Side-chain swaps in a minibinder against a DUF5675 domain-containing protein

The starting design was a helical minibinder of 83 residues, modelled with its third and fourth helices and the following loop lying against the target, a DUF5675 domain-containing protein.

Target sequence: MIRDEIHSGCILSTLTVKGATFQILERPWLDNRPKVSCIPAGVYEATFLERSSSGKYKNVYWLQDVPDRTGILIHNGNIVTHTQGCLLIGDRRGWLSGKPAVLNSRSALHVFTELLNREPLRLTIQGEH

Starting binder sequence: LTEDDKKFLRLFAKYGVSLEDVREGPDRLIFARDALAMYRAGSKDVTDDYLDQLAEAILWDNPDISDEEYNEFTREFKRLIRQ

Computed backbone of the complex, before any changes:
Amino acid sequence: MIRDEIHSGCILSTLTVKGATFQILERPWLDNRPKVSCIPAGVYEATFLERSSSGKYKNVYWLQDVPDRTGILIHNGNIVTHTQGCLLIGDRRGWLSGKPAVLNSRSALHVFTELLNREPLRLTIQGEH
Amino acid sequence: LTEDDKKFLRLFAKYGVSLEDVREGPDRLIFARDALAMYRAGSKDVTDDYLDQLAEAILWDNPDISDEEYNEFTREFKRLIRQ
């Protein structure tokens, strides 16, 4: 996962897995502060969850051992207000009412989980921070 | 609230879309208002794809919505924009 498009209000990234390409939207970097920042660059193990602990998300990946963070998921969502530090997945980048967005998030999450056969993954996040 | 706003809010309530989150509630109504204004101005950017993506963004936090309900919401949303 390469953080390759930086906005003042969010970060867009390219994620390549098994020859497929996905788009990721995150919060901007704000010193790893809970609820407002993206997570640090690094290597993370992630596991499939049928339902998040809050019950709010289904069929997601849960990142392990994120420094000073809990509940960091790869889940569906389109714009920055849909995340408090999680990774929002889509198949395209776009704009919704002038906001940077990832698109087709619901289907992209499904394709992503099926491509991985719901198996554990190792995610490398590259970029500043 | 305009009469168009009330139509959108009734649609949102029918599918259990909450407006209680101040950060997220305004975004949903803004998406509808903006798309309606763009459509009435004759914007070429108000495509089926754009409206599909707005409907997805409005429904983002409803994990238990069925495909049938999702598709019906999207059709009703587009109808309200294009009325």
């Amino acid at each position: 996962m390469i953080r390759d498009e930086i906005h003042s209000g969010c970060i867009l990234s390219t994620l390549t897995v098994k020859g497929a390409t996905f788009q990721i939207l995150e919060r901007p970097w704000l010193d790893n502060r809970p609820k407002v920042s993206c997570i640090p660059a690094g290597v993370y193990e992630a596991t499939f969850l049928e339902r998040s602990s809050s019950g709010k998300y289904k069929n997601v990946y849960w990142l392990q051992d994120v420094p000073d963070r809990t509940g960091i998921l790869i889940h569906n969502g389109n714009i920055v207000t849909h995340t408090q530090g999680c990774l929002l997945i889509g198949d395209r980048r776009g704009w919704l009412s002038g906001k940077p967005a990832v698109l087709n998030s619901r289907s992209a999450l499904h394709v992503f989980t099926e491509l991985l056969n719901r198996e554990p993954l190792r995610l490398t996040i590259q970029g500043e921070h | 609230l305009t009469e168009d706003d009330k139509k959108f809010l009734r649609l949102f309530a029918k599918y259990g879309v909450s407006l209680e989150d101040v950060r997220e509630g305004p975004d949903r109504l803004i998406f509808a208002r903006d798309a309606l204004a763009m459509y009435r101005a004759g914007s070429k950017d108000v495509t089926d794809d754009y409206l599909d993506q707005l409907a997805e963004a409005i429904l983002w936090d409803n994990p238990d919505i069925s495909d049938e309900e999702y598709n019906e919401f999207t059709r009703e949303f587009k109808r309200l924009i294009r009325q």

The binder's third helix lay against target I79, L96 and S97, and its fourth ran from target R92 past L96 to N78 and N104. The following loop reached target K56, Y57 and H82, while the fifth helix met target R106. All structures were computed, as was every judgment of whether binding rose, fell or held steady, and nothing was measured. Each candidate was built from the best design so far, termed the parent sequence, and compared with it.

The first candidate, Q53K, had weaker predicted binding. In the fourth helix, binder Q53 had touched target L103 and hydrogen-bonded to both the side chain and backbone of N104. Lysine lost the backbone bond and brought a positive charge near target R92, whose salt bridge to binder D49 disappeared. Repulsion between like charges was a plausible cause, and the swap was dropped.

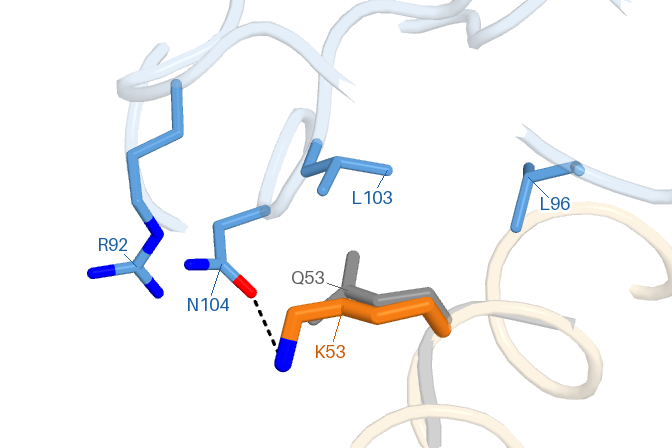
Q53K near target R92, L103 and N104, with the old side chain in gray, the new one in orange and target residues in blue. Only one of the repeated predictions is pictured each time, with dashes for its possible hydrogen bonds; the description keeps to bonds found in a majority of the models.

T2S left predicted binding about the same. Neither threonine nor serine at this N-terminal position engaged the target steadily, and the parent sequence was retained.

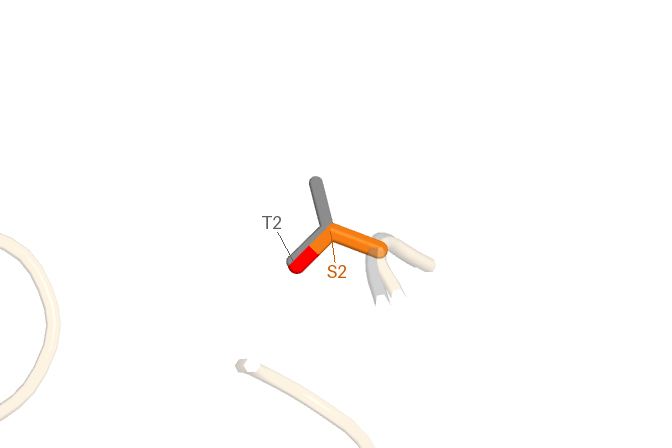
T2S, with no target residue near enough to show.

With W60I, predicted binding was weaker. The binder's loop tryptophan had rested against target K56, Y57 and H82, hydrogen-bonding to H82 and, through its backbone, to N76. Isoleucine touched N76, G77 and H82 but lost those bonds and the reach to K56 and Y57. The site appeared to suit a broad ring that can also donate a hydrogen bond, and tryptophan stayed.

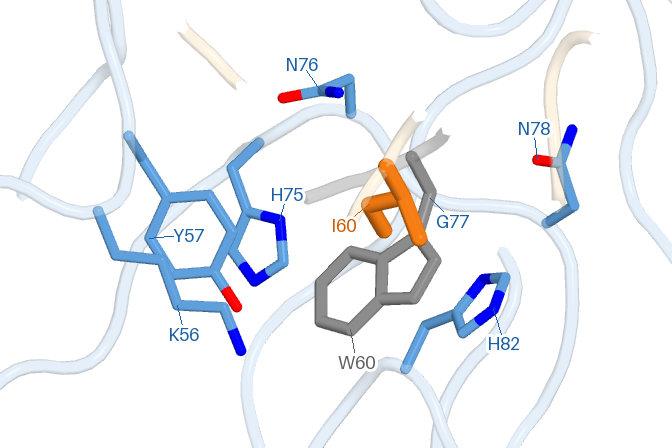
W60I among target K56, Y57, N76, G77 and H82.

R23Y made little difference to predicted binding and was not kept. The arginine, in the binder's second helix, had only grazed target Q84, and tyrosine found no lasting partner.

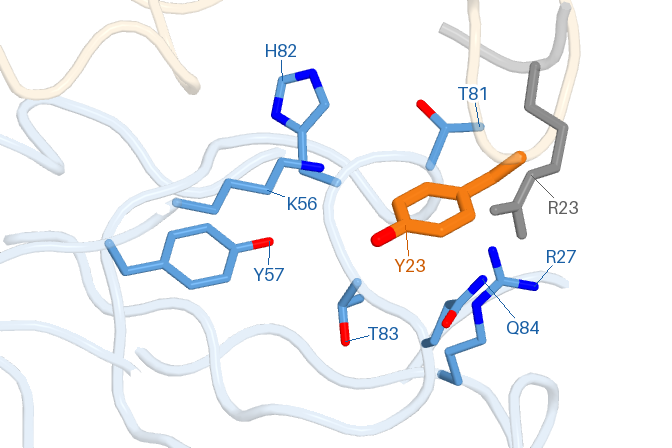
R23Y near target H82, T83 and Q84, with the old binder overlaid on the new pose.

L54Y weakened predicted binding. Like leucine, tyrosine at this fourth-helix position touched target L96, and it added a hydrogen bond to the S97 backbone. However, binder Y50 lost those same interactions, and binder D34 no longer nestled against S97. The larger ring seemed to displace its neighbours, and leucine was retained.

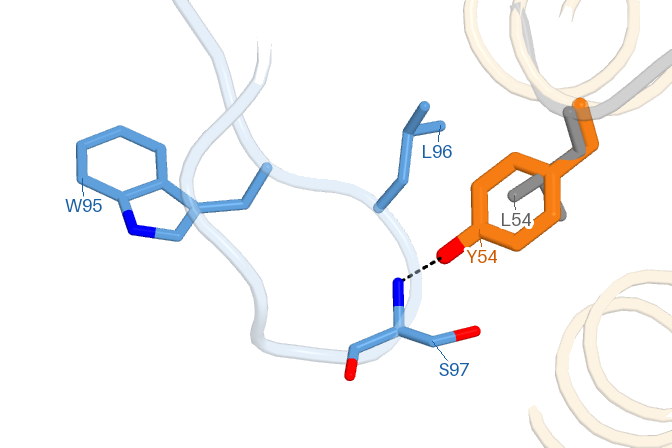
L54Y beside target W95, L96 and S97.

G25D strengthened predicted binding. The glycine, in the loop before the binder's third helix, had made no steady contact. Aspartate hydrogen-bonded to target H82, and nearby binder D27 settled against target K99. A polar partner at the interface edge may have accounted for the gain, and this candidate became the parent sequence.

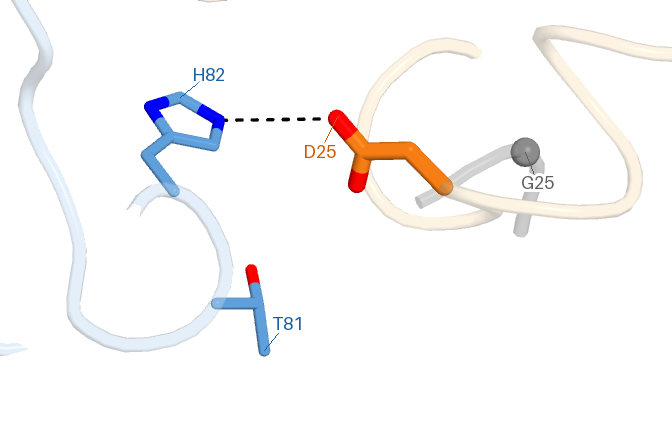
G25D next to target T81 and H82.

Predicted binding was much weaker for D49W/Y50N/L54K/A57F, all in the fourth helix. Binder W49 touched target R92 but could not replace the salt bridge, while N50 and K54 gave up contact with target L96. Binder F57 spread across target N78, I79, H82 and L96, but binder D27 and F31 lost I79. Lost hydrophobic cover and crowding could both have contributed, and the set was discarded.

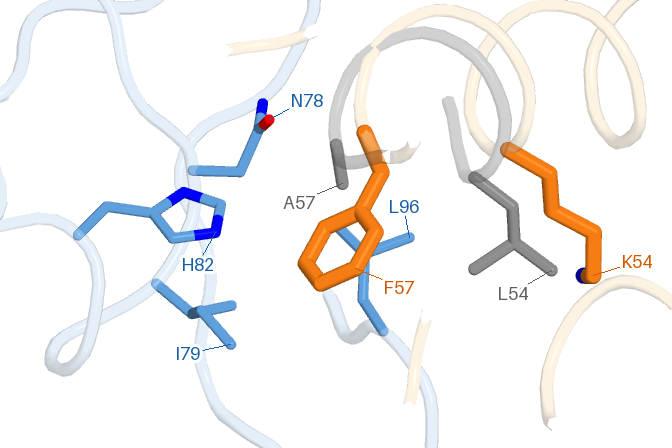
A57F and L54K with target N78, I79, H82 and L96.

V17I gave essentially unchanged predicted binding. This binder loop position had no steady target contact with either side chain, so valine remained.

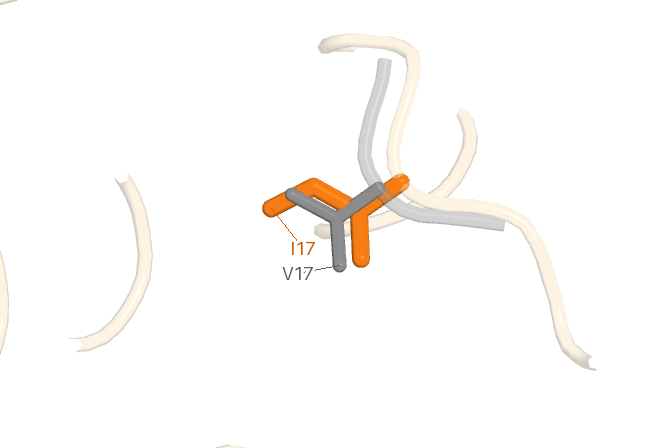
V17I, with no target residue in drawing range.

The candidate I30T/L54R/E56A/D64S was predicted to bind more weakly. Alanine removed the hydrogen bonds from binder E56 to target N78 and the backbone of N104, S105 and R106. Serine removed the salt bridges from binder D64 to target R51 and K58. Binder R54 traded contact with target L96 for a hydrogen bond to S97, binder Y50 lost both partners, and position 30 remained marginal. No single loss could be assigned the blame, and none of the swaps was kept.

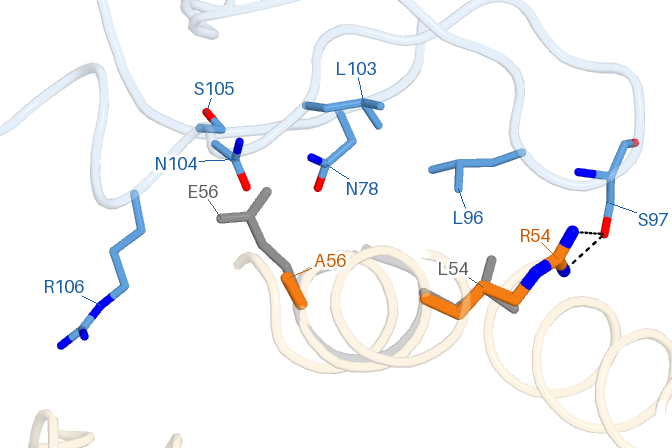
E56A and L54R near target N78, L96, S97 and N104 to R106.

For L1M, predicted binding held steady. The binder's first residue made no persistent target contact in either form, and the parent sequence stood.

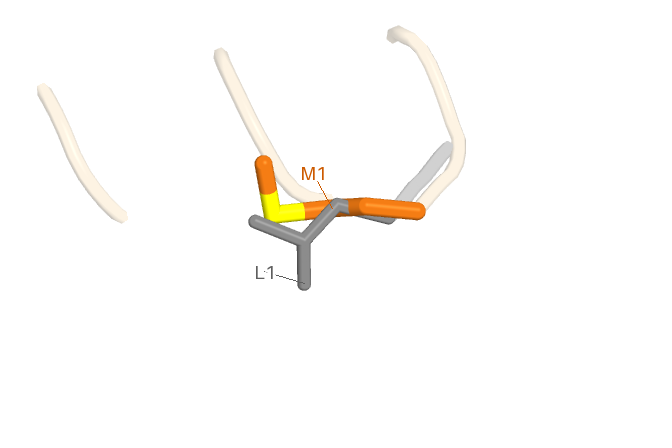
L1M, with no target residue close enough to draw.

D27W/D34Y/W60Q/D67W was far weaker in predicted binding and was set aside. The parent sequence had paired its D27, D34 and D67 with target K99, S97 and R106, respectively. Replacing these acids with bulky rings while removing the loop tryptophan may have disrupted too much at once, but the candidate could not be placed reliably on the target, leaving its contacts unknown.

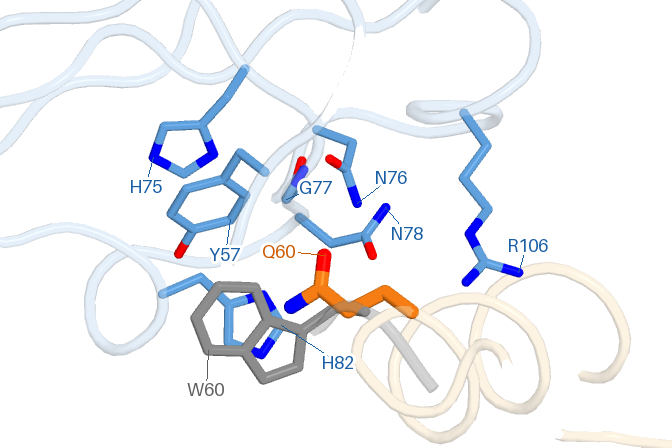
W60Q with target Y57, N76, G77 and H82.

T2S/Y15F/R28K/E56D produced stronger predicted binding and became the parent sequence. Only position 56 contacted the target steadily. The shorter aspartate kept hydrogen bonds to target N78 and the backbone of S105 and R106, where an acid can accept from amide groups, but lost the bond to the N104 backbone. The bond from binder D25 to target H82 also vanished. These contacts did not explain the gain, and although T2S alone had been neutral, no other swap was isolated.

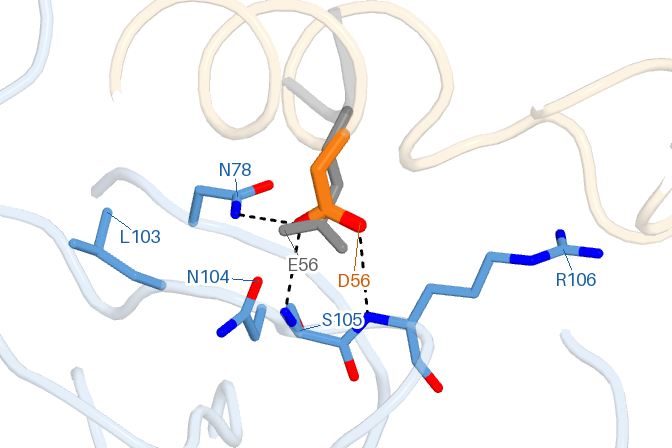
E56D beside target N78, N104, S105 and R106.

N62D had no clear effect on predicted binding. Either residue at this binder loop position merely brushed target R106, so the added charge formed no salt bridge and was not adopted.

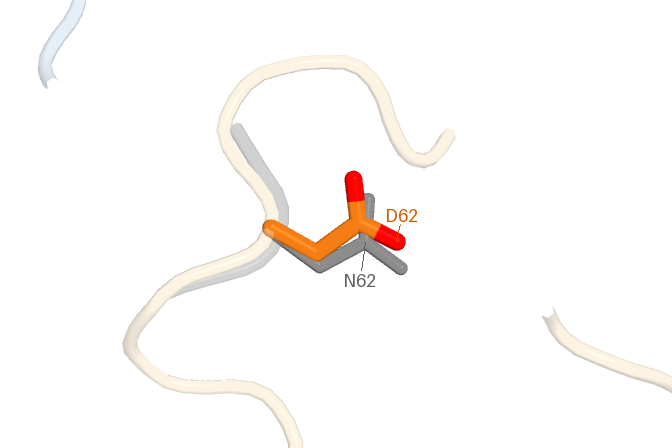
N62D, with no target residue near enough to be included.

Predicted binding with S66D was also about level. This binder loop position likewise only skimmed target R106, which was already paired with binder D67, and serine was retained.

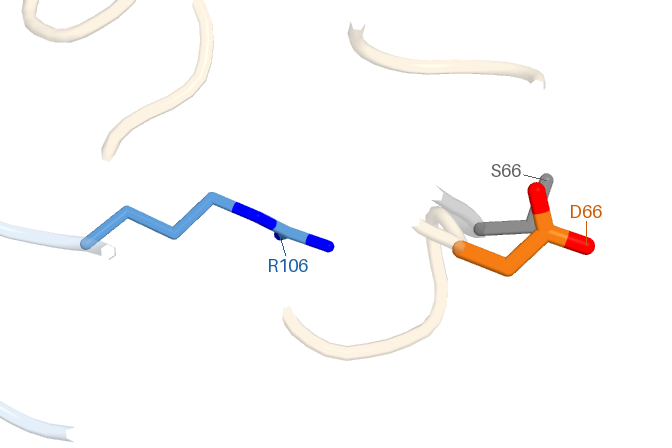
S66D near target R106.

F31L/D34K/D49H/D56S sharply weakened predicted binding. The swaps removed the binder's ring against target I79, L96 and S97, together with its acids facing target S97, R92 and N78. No trustworthy arrangement of the complex emerged, so the individual effects could not be read, and the candidate was dropped.

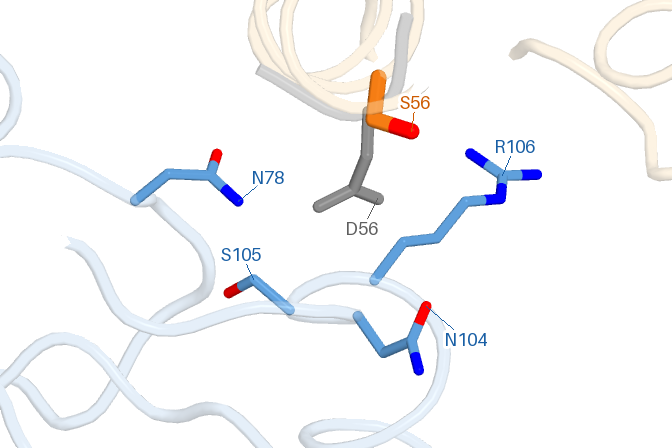
D56S with target N78 and N104 to R106, the variant overlaid on the earlier design's pose.

For D25L/D27E/W60N/I65D, predicted binding fell far below that of the parent sequence. Binder N60 preserved the hydrogen bonds to target N76 and H82 but no longer covered K56, Y57 or G77. Binder E27 kept target T81 and K99 but lost I79, L25 made no steady contact, and D65 retained the backbone bond to target R106. The result suggested that hydrogen bonds alone could not replace the tryptophan's surface, although the other swaps may have contributed. None was carried forward.

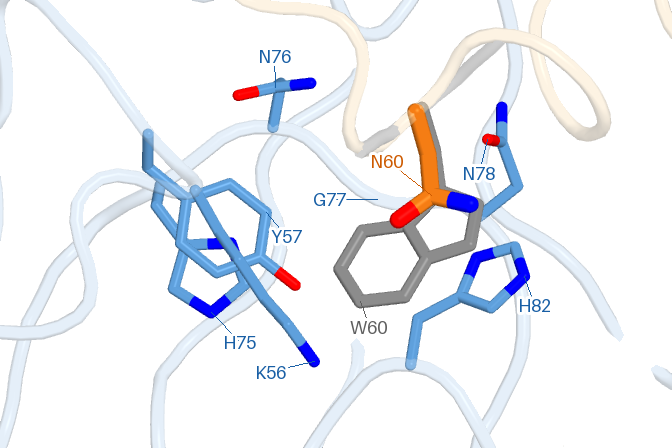
W60N among target K56, Y57, N76, G77 and H82.

Y50R/L54I/D56E/A57I gave weaker predicted binding. Binder R50 hydrogen-bonded to the target W95 backbone, but both it and I54 lost target L96. Binder I57 reached target H82 and L96, and E56 recovered the glutamate's earlier contacts. These additions apparently did not make up for losing the tyrosine and leucine around L96, and the parent sequence was kept.

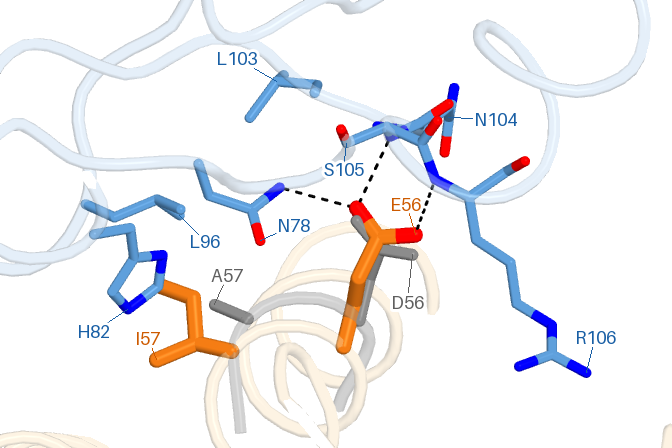
D56E and A57I with target N78, H82, L96 and N104 to R106.

Much weaker predicted binding followed F31R/D34Q/W60L/D64E. Binder R31 bonded to the target S97 backbone but left I79 and L96, and Q34 lost S97. Binder L60, like the earlier isoleucine, lost target K56, Y57 and the hydrogen bonds. Binder E64 kept its salt bridges, and D61 gained one to target K56. Removal of the aromatic rings probably outweighed this, and the set was not adopted.

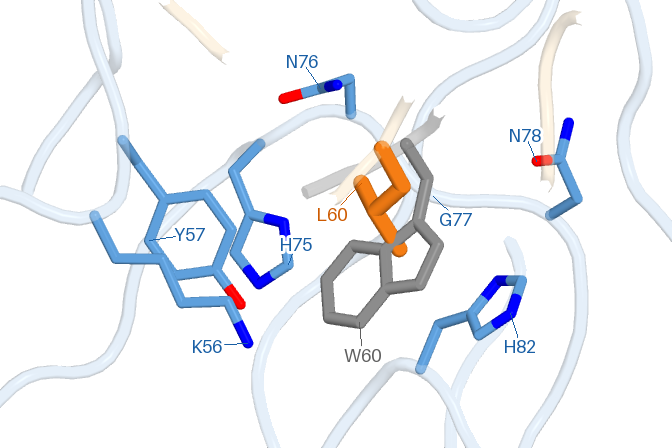
W60L beside target K56, Y57, N76, G77 and H82.

D27E/I30E/Q53D/W60F also had far weaker predicted binding. Binder F60 still touched target Y57, G77 and H82, but lost K56 and the hydrogen bond to H82. Target K99 switched its salt bridge from binder position 27 to E30, and target R92 from binder D49 to D53, which lacked the glutamine's bonds to N104. The new acids thus seemed only to take over existing partners while hydrogen bonds were lost, and the candidate was discarded.

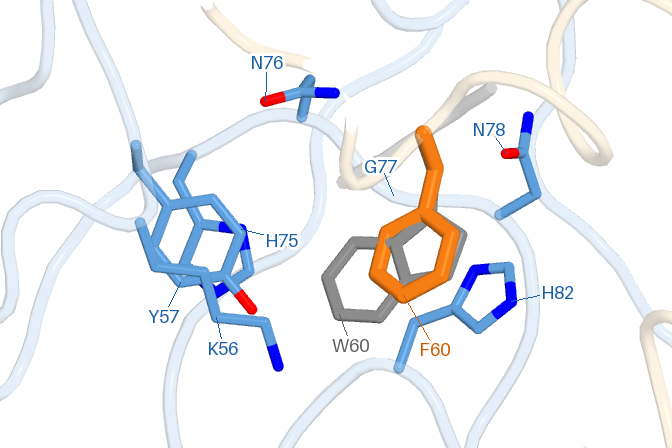
W60F with target K56, Y57, N76, G77 and H82.

The best design overall was T2S/Y15F/G25D/R28K/E56D, which had a confidently modelled interface and much stronger predicted binding than the starting design.

Final binder sequence: LSEDDKKFLRLFAKFGVSLEDVREDPDKLIFARDALAMYRAGSKDVTDDYLDQLADAILWDNPDISDEEYNEFTREFKRLIRQ

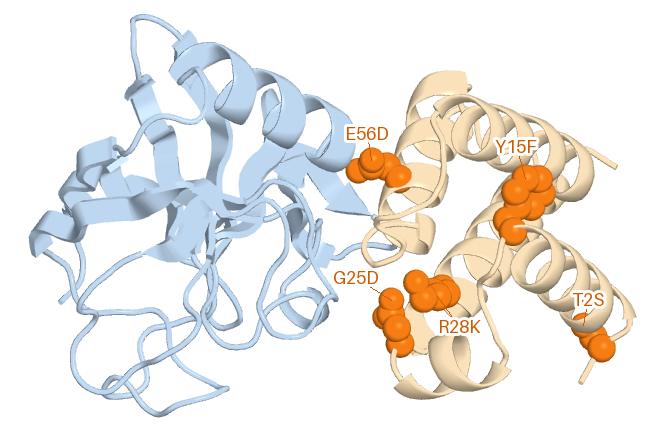
The final complex, with the target in pale blue, the binder in pale orange and side chains that differ from the start as orange spheres.

Taken together, the predictions favored tryptophan at binder position 60, covering target K56, Y57, G77 and H82 and hydrogen-bonding to H82. They favored leucine at 54 against target L96, and glutamine at 53 for hydrogen bonding to target N104. Aspartate at 25 helped as a single swap, although its bond to target H82 did not persist. Evidence from combined swaps further supported binder F31 and Y50 around target L96, a small residue at 57, and an acid at 56 facing target N78 and the backbone of S105 and R106. It also supported keeping binder D34 against target S97, and the acids at 27, 49, 64 and 67 opposite target K99, R92, R51/K58 and R106, respectively. The predictions disfavored positive charge near target R92, extra bulk at binder position 54, smaller side chains at 60, and new polar contacts made at the expense of existing ones.